The surface that this nanobody covers on its target, an EthD domain-containing protein from Alphaproteobacteria, is a largely hydrophobic patch of helix and strand residues bordered by a polar loop. Structures and outcomes here are computed rather than measured, with each substitution judged by how a structure prediction model scores the interface.

Target sequence: MTVTLITLLKRREGMSKADFIRYYEETHRLIGEQVLAGHATRYVRRFLHPADGTEQHEDADVVTEIDFPDQAACDACLTALADPATAAMIAADEENLFDRNRIRMFTVEEHQSALPPLPR

Starting binder sequence: QVQLVESGGGLVQPGGSLRLSCAASGFNLVYADMTWVRQAPGKGPEWIAVIEGPLGLDRTDSTKGRFTISRDNAKNTLYLQMTSLKPEDTALYYCAKLKYADDPTDYDYRGPGTQVTVSS

This is the structural model for those sequences.
């Protein structure tokens, strides 16, 4: 049974959204890919832009999705992340990028509707 | 229902060691930011150590390396290993689930605590 972790994250103080996206995709993403390799089946970053154009304090800047084939793969990944050298490397990069108080992780209960096919 | 239950306290001689346990239920400890706090009679609460989310990064404030926070995610249990105990360590020790990782004084939940008494 697929396991999905959703994470909401906010850029650190003093960082523009453009710089946040650039750093995330040029540096943090590569670290994430390295650590998730062999464990996760999907790693997605969704950078959020308020649909009404108004930024609010409570807004996250990015939602990430990480999918695992089962709970055992997820548990193994979390164990690997907690290796002291690995954890220190990740934490150092997070200091460059995120407000640590705004990191929110969720497990997912997914429900899907069947919708009519789109017109050709 | 979130519940935290501490154990392992007691009377110990100066220089002794104790390991405190905090059994958590109602949430997965691996995702939580957790702290140990102590409160001596007539004093305000003093945070001792924090362990942060899935990375398991820990830090201590007042113990200068005599106390080590750890956890066993499979048992959903948090630990505080105390060594070289001194009479000044006499206090009620409790674990707490933090609201924010960098503010060890703002708890979502805390346990009732376990008494540690260091005396001849």

Numbering runs sequentially along each chain, without an antibody scheme. At the start, the binder's CDR1 sets V30 and Y31 against target L78, while CDR2 lays P54, L55 and L57 across neighbouring hydrophobic residues. Binder E52, Y100 and D102 meet the target loop at R100 and N101. Each design is compared with the parent sequence, the best one so far.

What happens when L55K puts a lysine into CDR2? Computed binding goes down sharply. The leucine rests against target L81, A87 and I90, whereas the lysine design cannot be placed reliably. This helical surface probably offers too little compensation for stripping water from a charge.

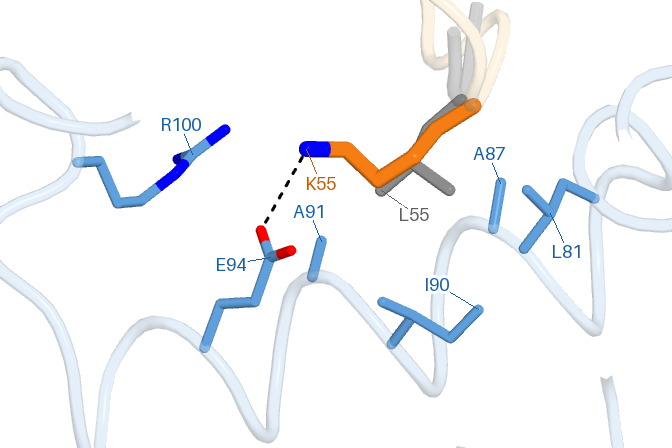
L55K near target L81, A87 and I90, with the old side chain gray, the new one orange and target residues blue. Throughout, dashed lines are the polar contacts of just the one model drawn; only those that persist from model to model count as bonds in the text.

Does Y100I, in CDR3, make a difference? By the score, hardly any, and the parent sequence stays. Isoleucine touches target N101 just as tyrosine does, so the aromatic ring seems dispensable. Binder D102 also gains a salt bridge to target R100, without evident benefit.

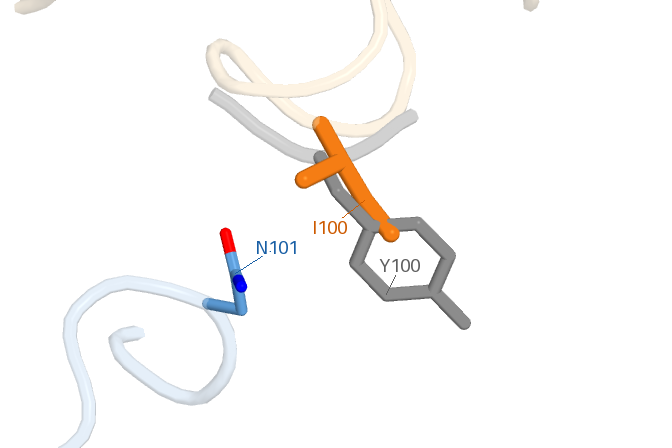
Binder substitution Y100I beside target N101.

How does E52L, which removes a negative charge from CDR2, fare? It is far inferior by the score. Glutamate forms a salt bridge with target R100 that leucine cannot make, and the model no longer settles on a pose. That charge pair may anchor the loop.

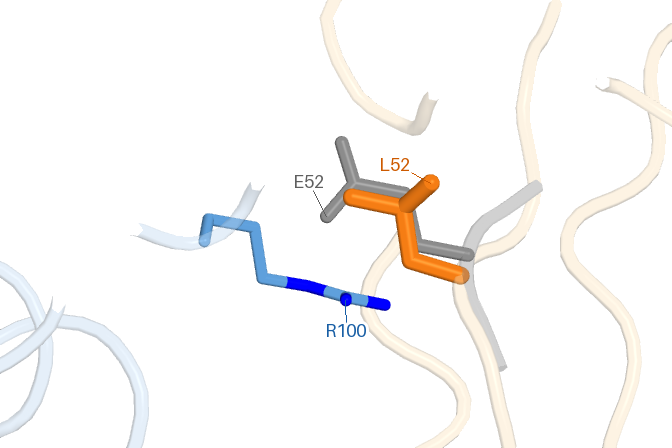
E52L shown with target R100.

What about a proline in CDR3, A101P? This is predicted to improve binding, and the design becomes the parent sequence. Alanine has no stable contact, but proline rests on target N101, and binder D102 pairs with target R100. Since the same salt bridge accompanies Y100I without a gain, proline's packing or backbone stiffness is the likelier cause.

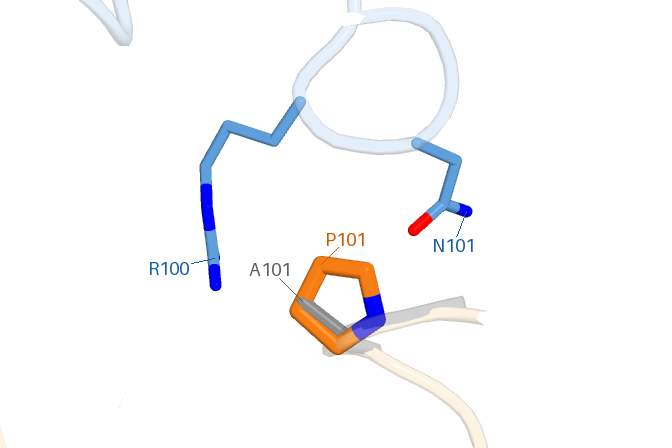
Binder substitution A101P facing target R100 and N101.

Where does an aromatic ring, L55Y, take the design? Computed binding goes down. In the parent sequence, leucine contacts target A87, I90 and A91. Tyrosine gives up A91 but reaches target L81 and hydrogen bonds to target E94. These contacts do not explain the decline, though the larger ring may fit less comfortably.

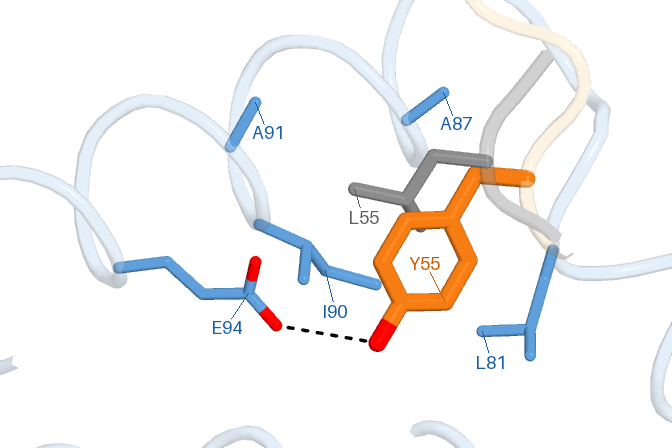
L55Y among target L81, A87, I90, A91 and E94.

And if Y31R brings arginine into CDR1? The substitution is predicted to impair binding severely. Tyrosine lies on target L5, L78 and M105, and with arginine no dependable arrangement emerges. A charged group is presumably a poor partner for these nonpolar side chains.

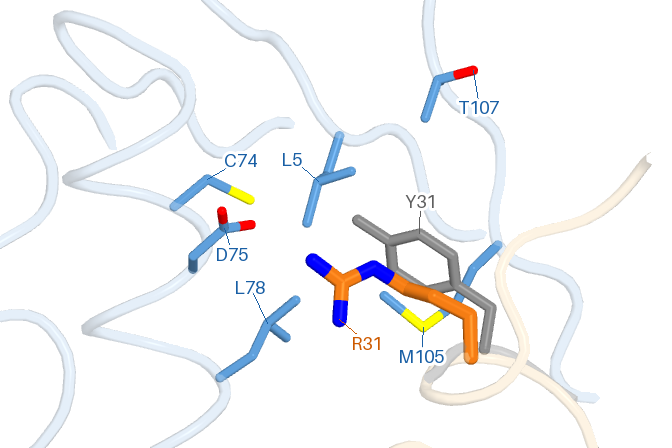
Y31R overlaid on the parent's pose, near target L5, L78, M105 and T107.

What follows from L57E, back in CDR2? A large drop in computed binding. Leucine sits against target A87, while the glutamate design has no trustworthy pose. An alanine methyl group offers a carboxylate nothing to pair with, which may account for the loss.

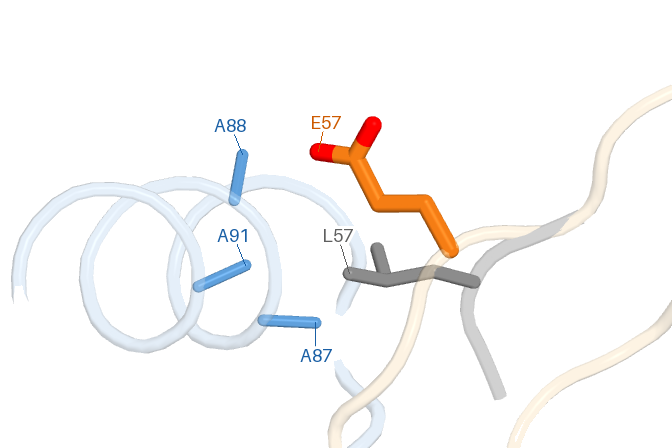
L57E superimposed on the parent's pose, beside target A87, A88 and A91.

How does L57F, a hydrophobic substitution at the same position, compare? It too is far inferior to the parent sequence by the score. Leucine's contact with target A87 gives way to an uncertain placement of the binder. Hydrophobicity alone is apparently insufficient, and a flat, bulky ring may be the wrong shape here.

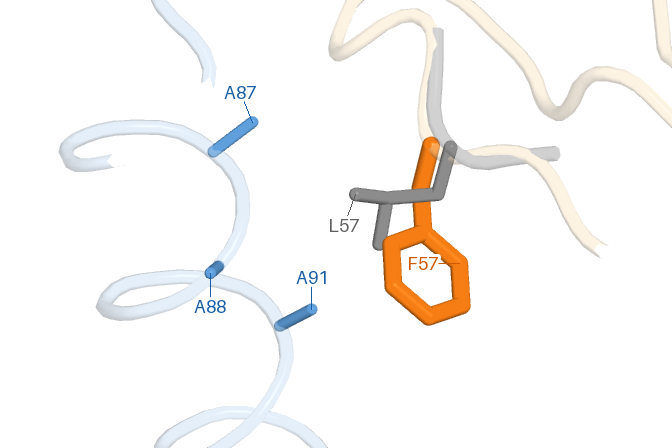
L57F alongside target A87, A88 and A91.

What does P54V do in CDR2? Computed binding goes up, and valine is carried forward. Proline touches only target M105, whereas valine reaches target L78 too, plausibly filling space between strand and helix. Binder R59 also gains a salt bridge to target E95, so the benefit may not be entirely local.

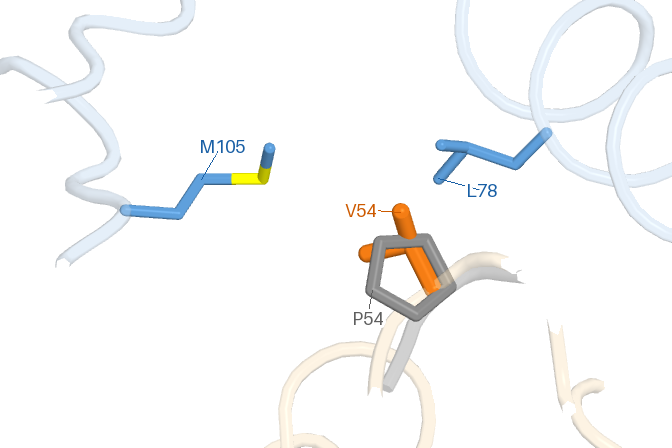
P54V with target L78 and M105.

Suppose a side chain is removed altogether, as in L57G? This is predicted to impair binding greatly. Leucine now covers target A87 and A91, and without it the model finds no convincing complex. Lost packing and a looser backbone could both contribute. Together with glutamate and phenylalanine, glycine suggests a need for leucine's particular size and character.

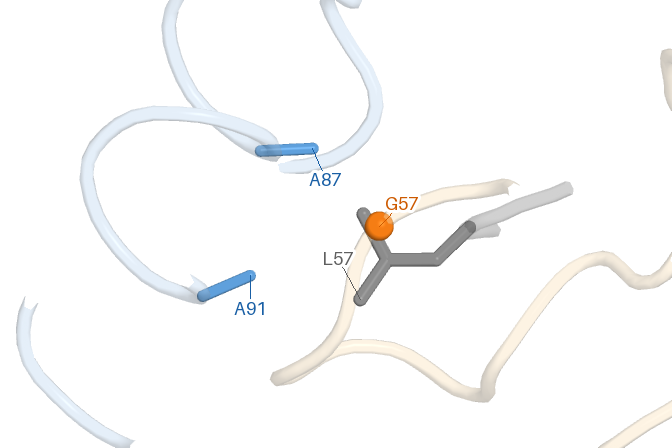
L57G next to target A87 and A91.

What comes of replacing a CDR2 glycine with lysine, G53K? The design is far superior by the score and becomes the parent sequence. Glycine makes no lasting contact, but lysine lies against target I103, probably using its long hydrocarbon stem. Binder V54 additionally reaches target L81. The added packing seems to outweigh the loss of the bridge between binder R59 and target E95.

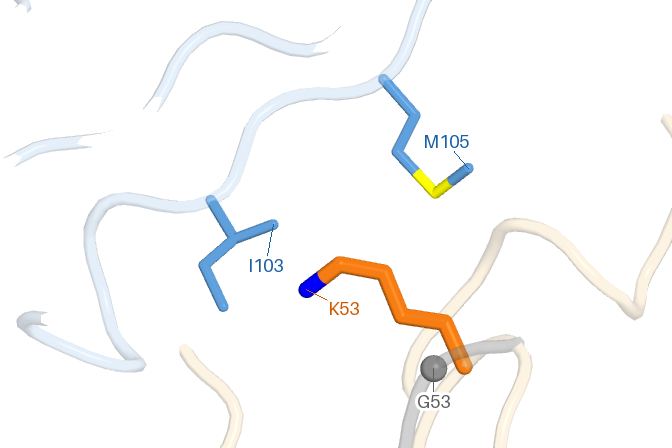
G53K near target I103 and M105.

Does it matter if Y31F takes away a hydroxyl? Computed binding is essentially unchanged, and tyrosine stays. Phenylalanine keeps target L5, L78 and M105 while losing T107, which suggests that the ring does most of the work.

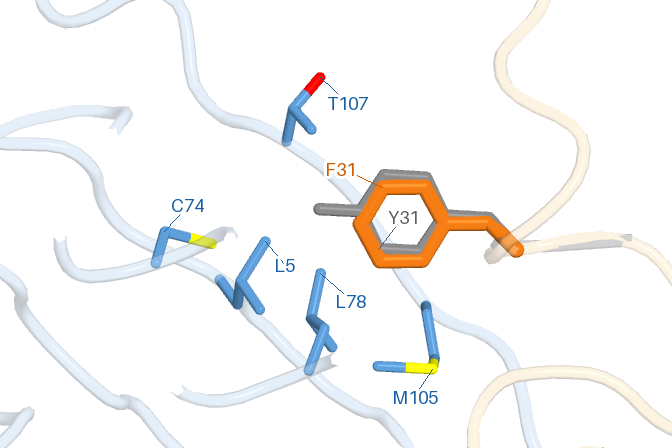
Y31F amid target L5, L78, M105 and T107.

What is the effect of a shorter acid, E52D? The design is level with the parent sequence by the score, so glutamate remains. Aspartate preserves the salt bridge to target R100. Set beside E52L, this implies that charge matters more here than length.

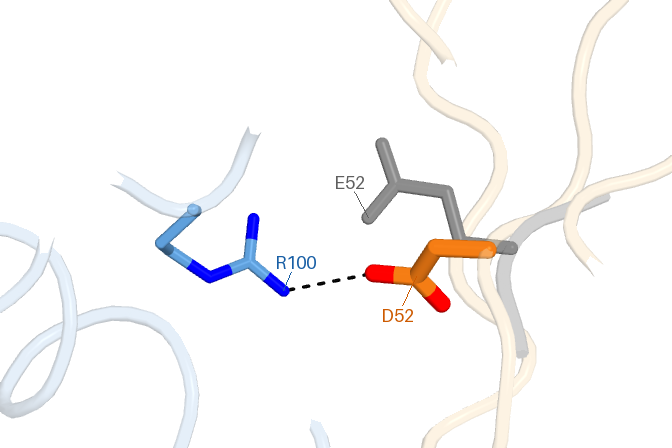
E52D opposite target R100.

How does CDR3 respond to P101T? Predicted binding goes down. Threonine still touches target N101, but neighbouring binder Y100 no longer does. Proline may therefore help by holding the loop in shape.

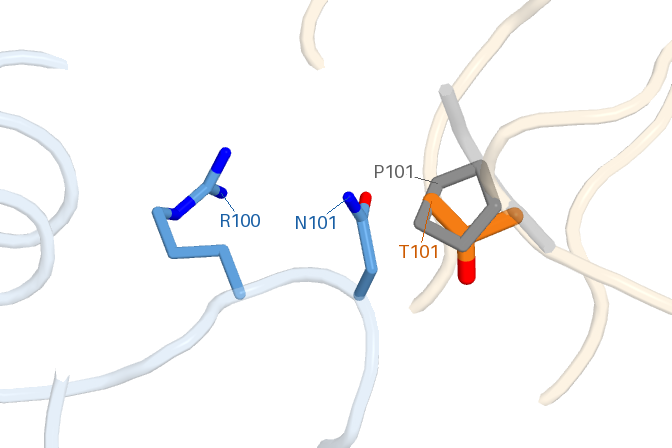
Binder substitution P101T at target R100 and N101.

What does one more carbon, V54I, bring? No appreciable change in computed binding, and valine is retained. Isoleucine contacts target L78 and M105 but not L81, so either branched hydrophobic residue appears adequate.

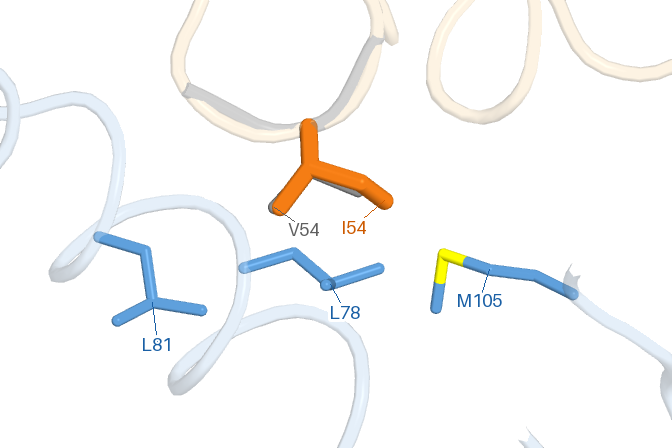
V54I beside target L78, L81 and M105.

And K53N, which exchanges lysine for a neutral amide? Computed binding falls steeply. The parent's lysine leans on target I103, whereas the asparagine design cannot be positioned with confidence. Like glycine, asparagine may lack the reach, although a role for the positive charge cannot be excluded.

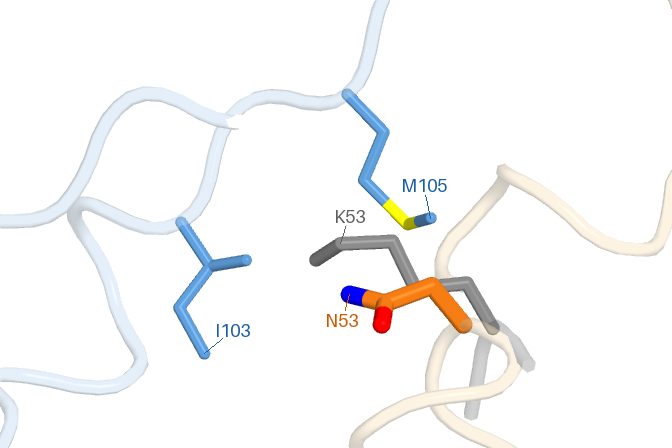
K53N shown with target I103 and M105.

What happens with an acid in CDR3, P101D? It is predicted to impair binding. As with threonine, contact with target N101 survives at this position but is lost at binder Y100. Aspartate gains no salt bridge to the nearby target R100 in return.

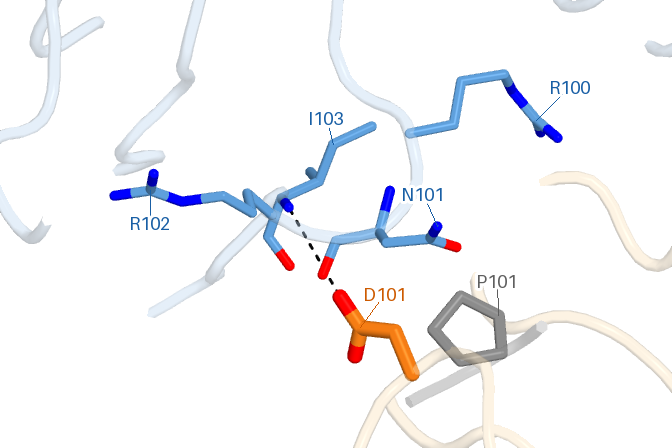
Binder substitution P101D along target R100, N101, R102 and I103.

How does a small polar residue, P101S, fare? It is inferior by the score. Serine only grazes target N101, and although binder R59 no longer sits close to the like charge of target R100, that relief is apparently not enough. Serine, threonine, aspartate and the original alanine all trail proline, consistent with a benefit from its rigid ring.

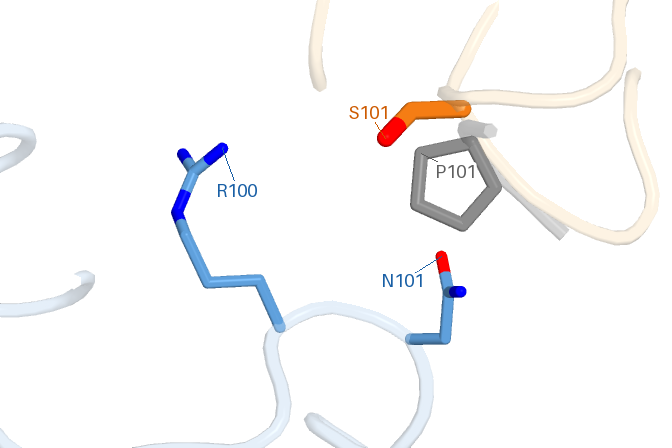
Binder substitution P101S near target R100 and N101.

The best design overall is G53K+P54V+A101P, far superior to the start by the score and with a confidently predicted interface.

Its sequence: QVQLVESGGGLVQPGGSLRLSCAASGFNLVYADMTWVRQAPGKGPEWIAVIEKVLGLDRTDSTKGRFTISRDNAKNTLYLQMTSLKPEDTALYYCAKLKYPDDPTDYDYRGPGTQVTVSS

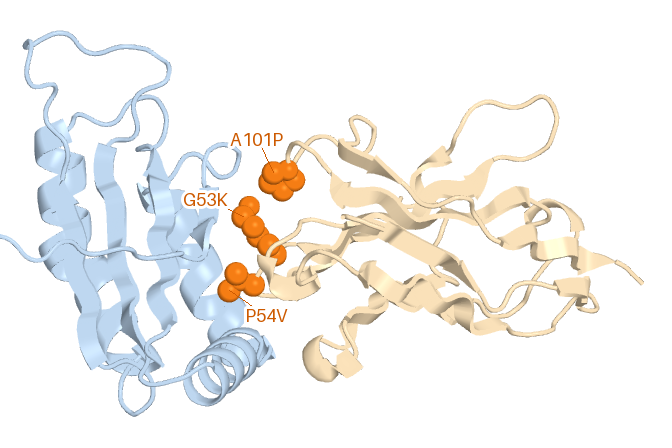
The final complex, with the target pale blue, the binder pale orange and the side chains of G53K+P54V+A101P as orange spheres.

The predictions favor a binder that covers this target's hydrophobic patch with well-fitted side chains. That means an aromatic ring at binder position 31 over target L5, L78 and M105, valine or isoleucine at 54 against target L78 and M105, and leucines at 55 and 57 on the helical surface around target A87. Toward the target loop, they favor lysine at binder 53 reaching target I103, either acid at 52 paired with target R100, and proline at 101 against target N101. Binder D102 engages both of those polar residues, while binder position 100 accepts tyrosine or isoleucine.

The substitutions to avoid, as modelled, are those that put charge at binder 31, 55 or 57, replace either leucine with an aromatic ring, strip the side chain from 57, remove the acid at 52, shorten 53 or give up the proline at 101.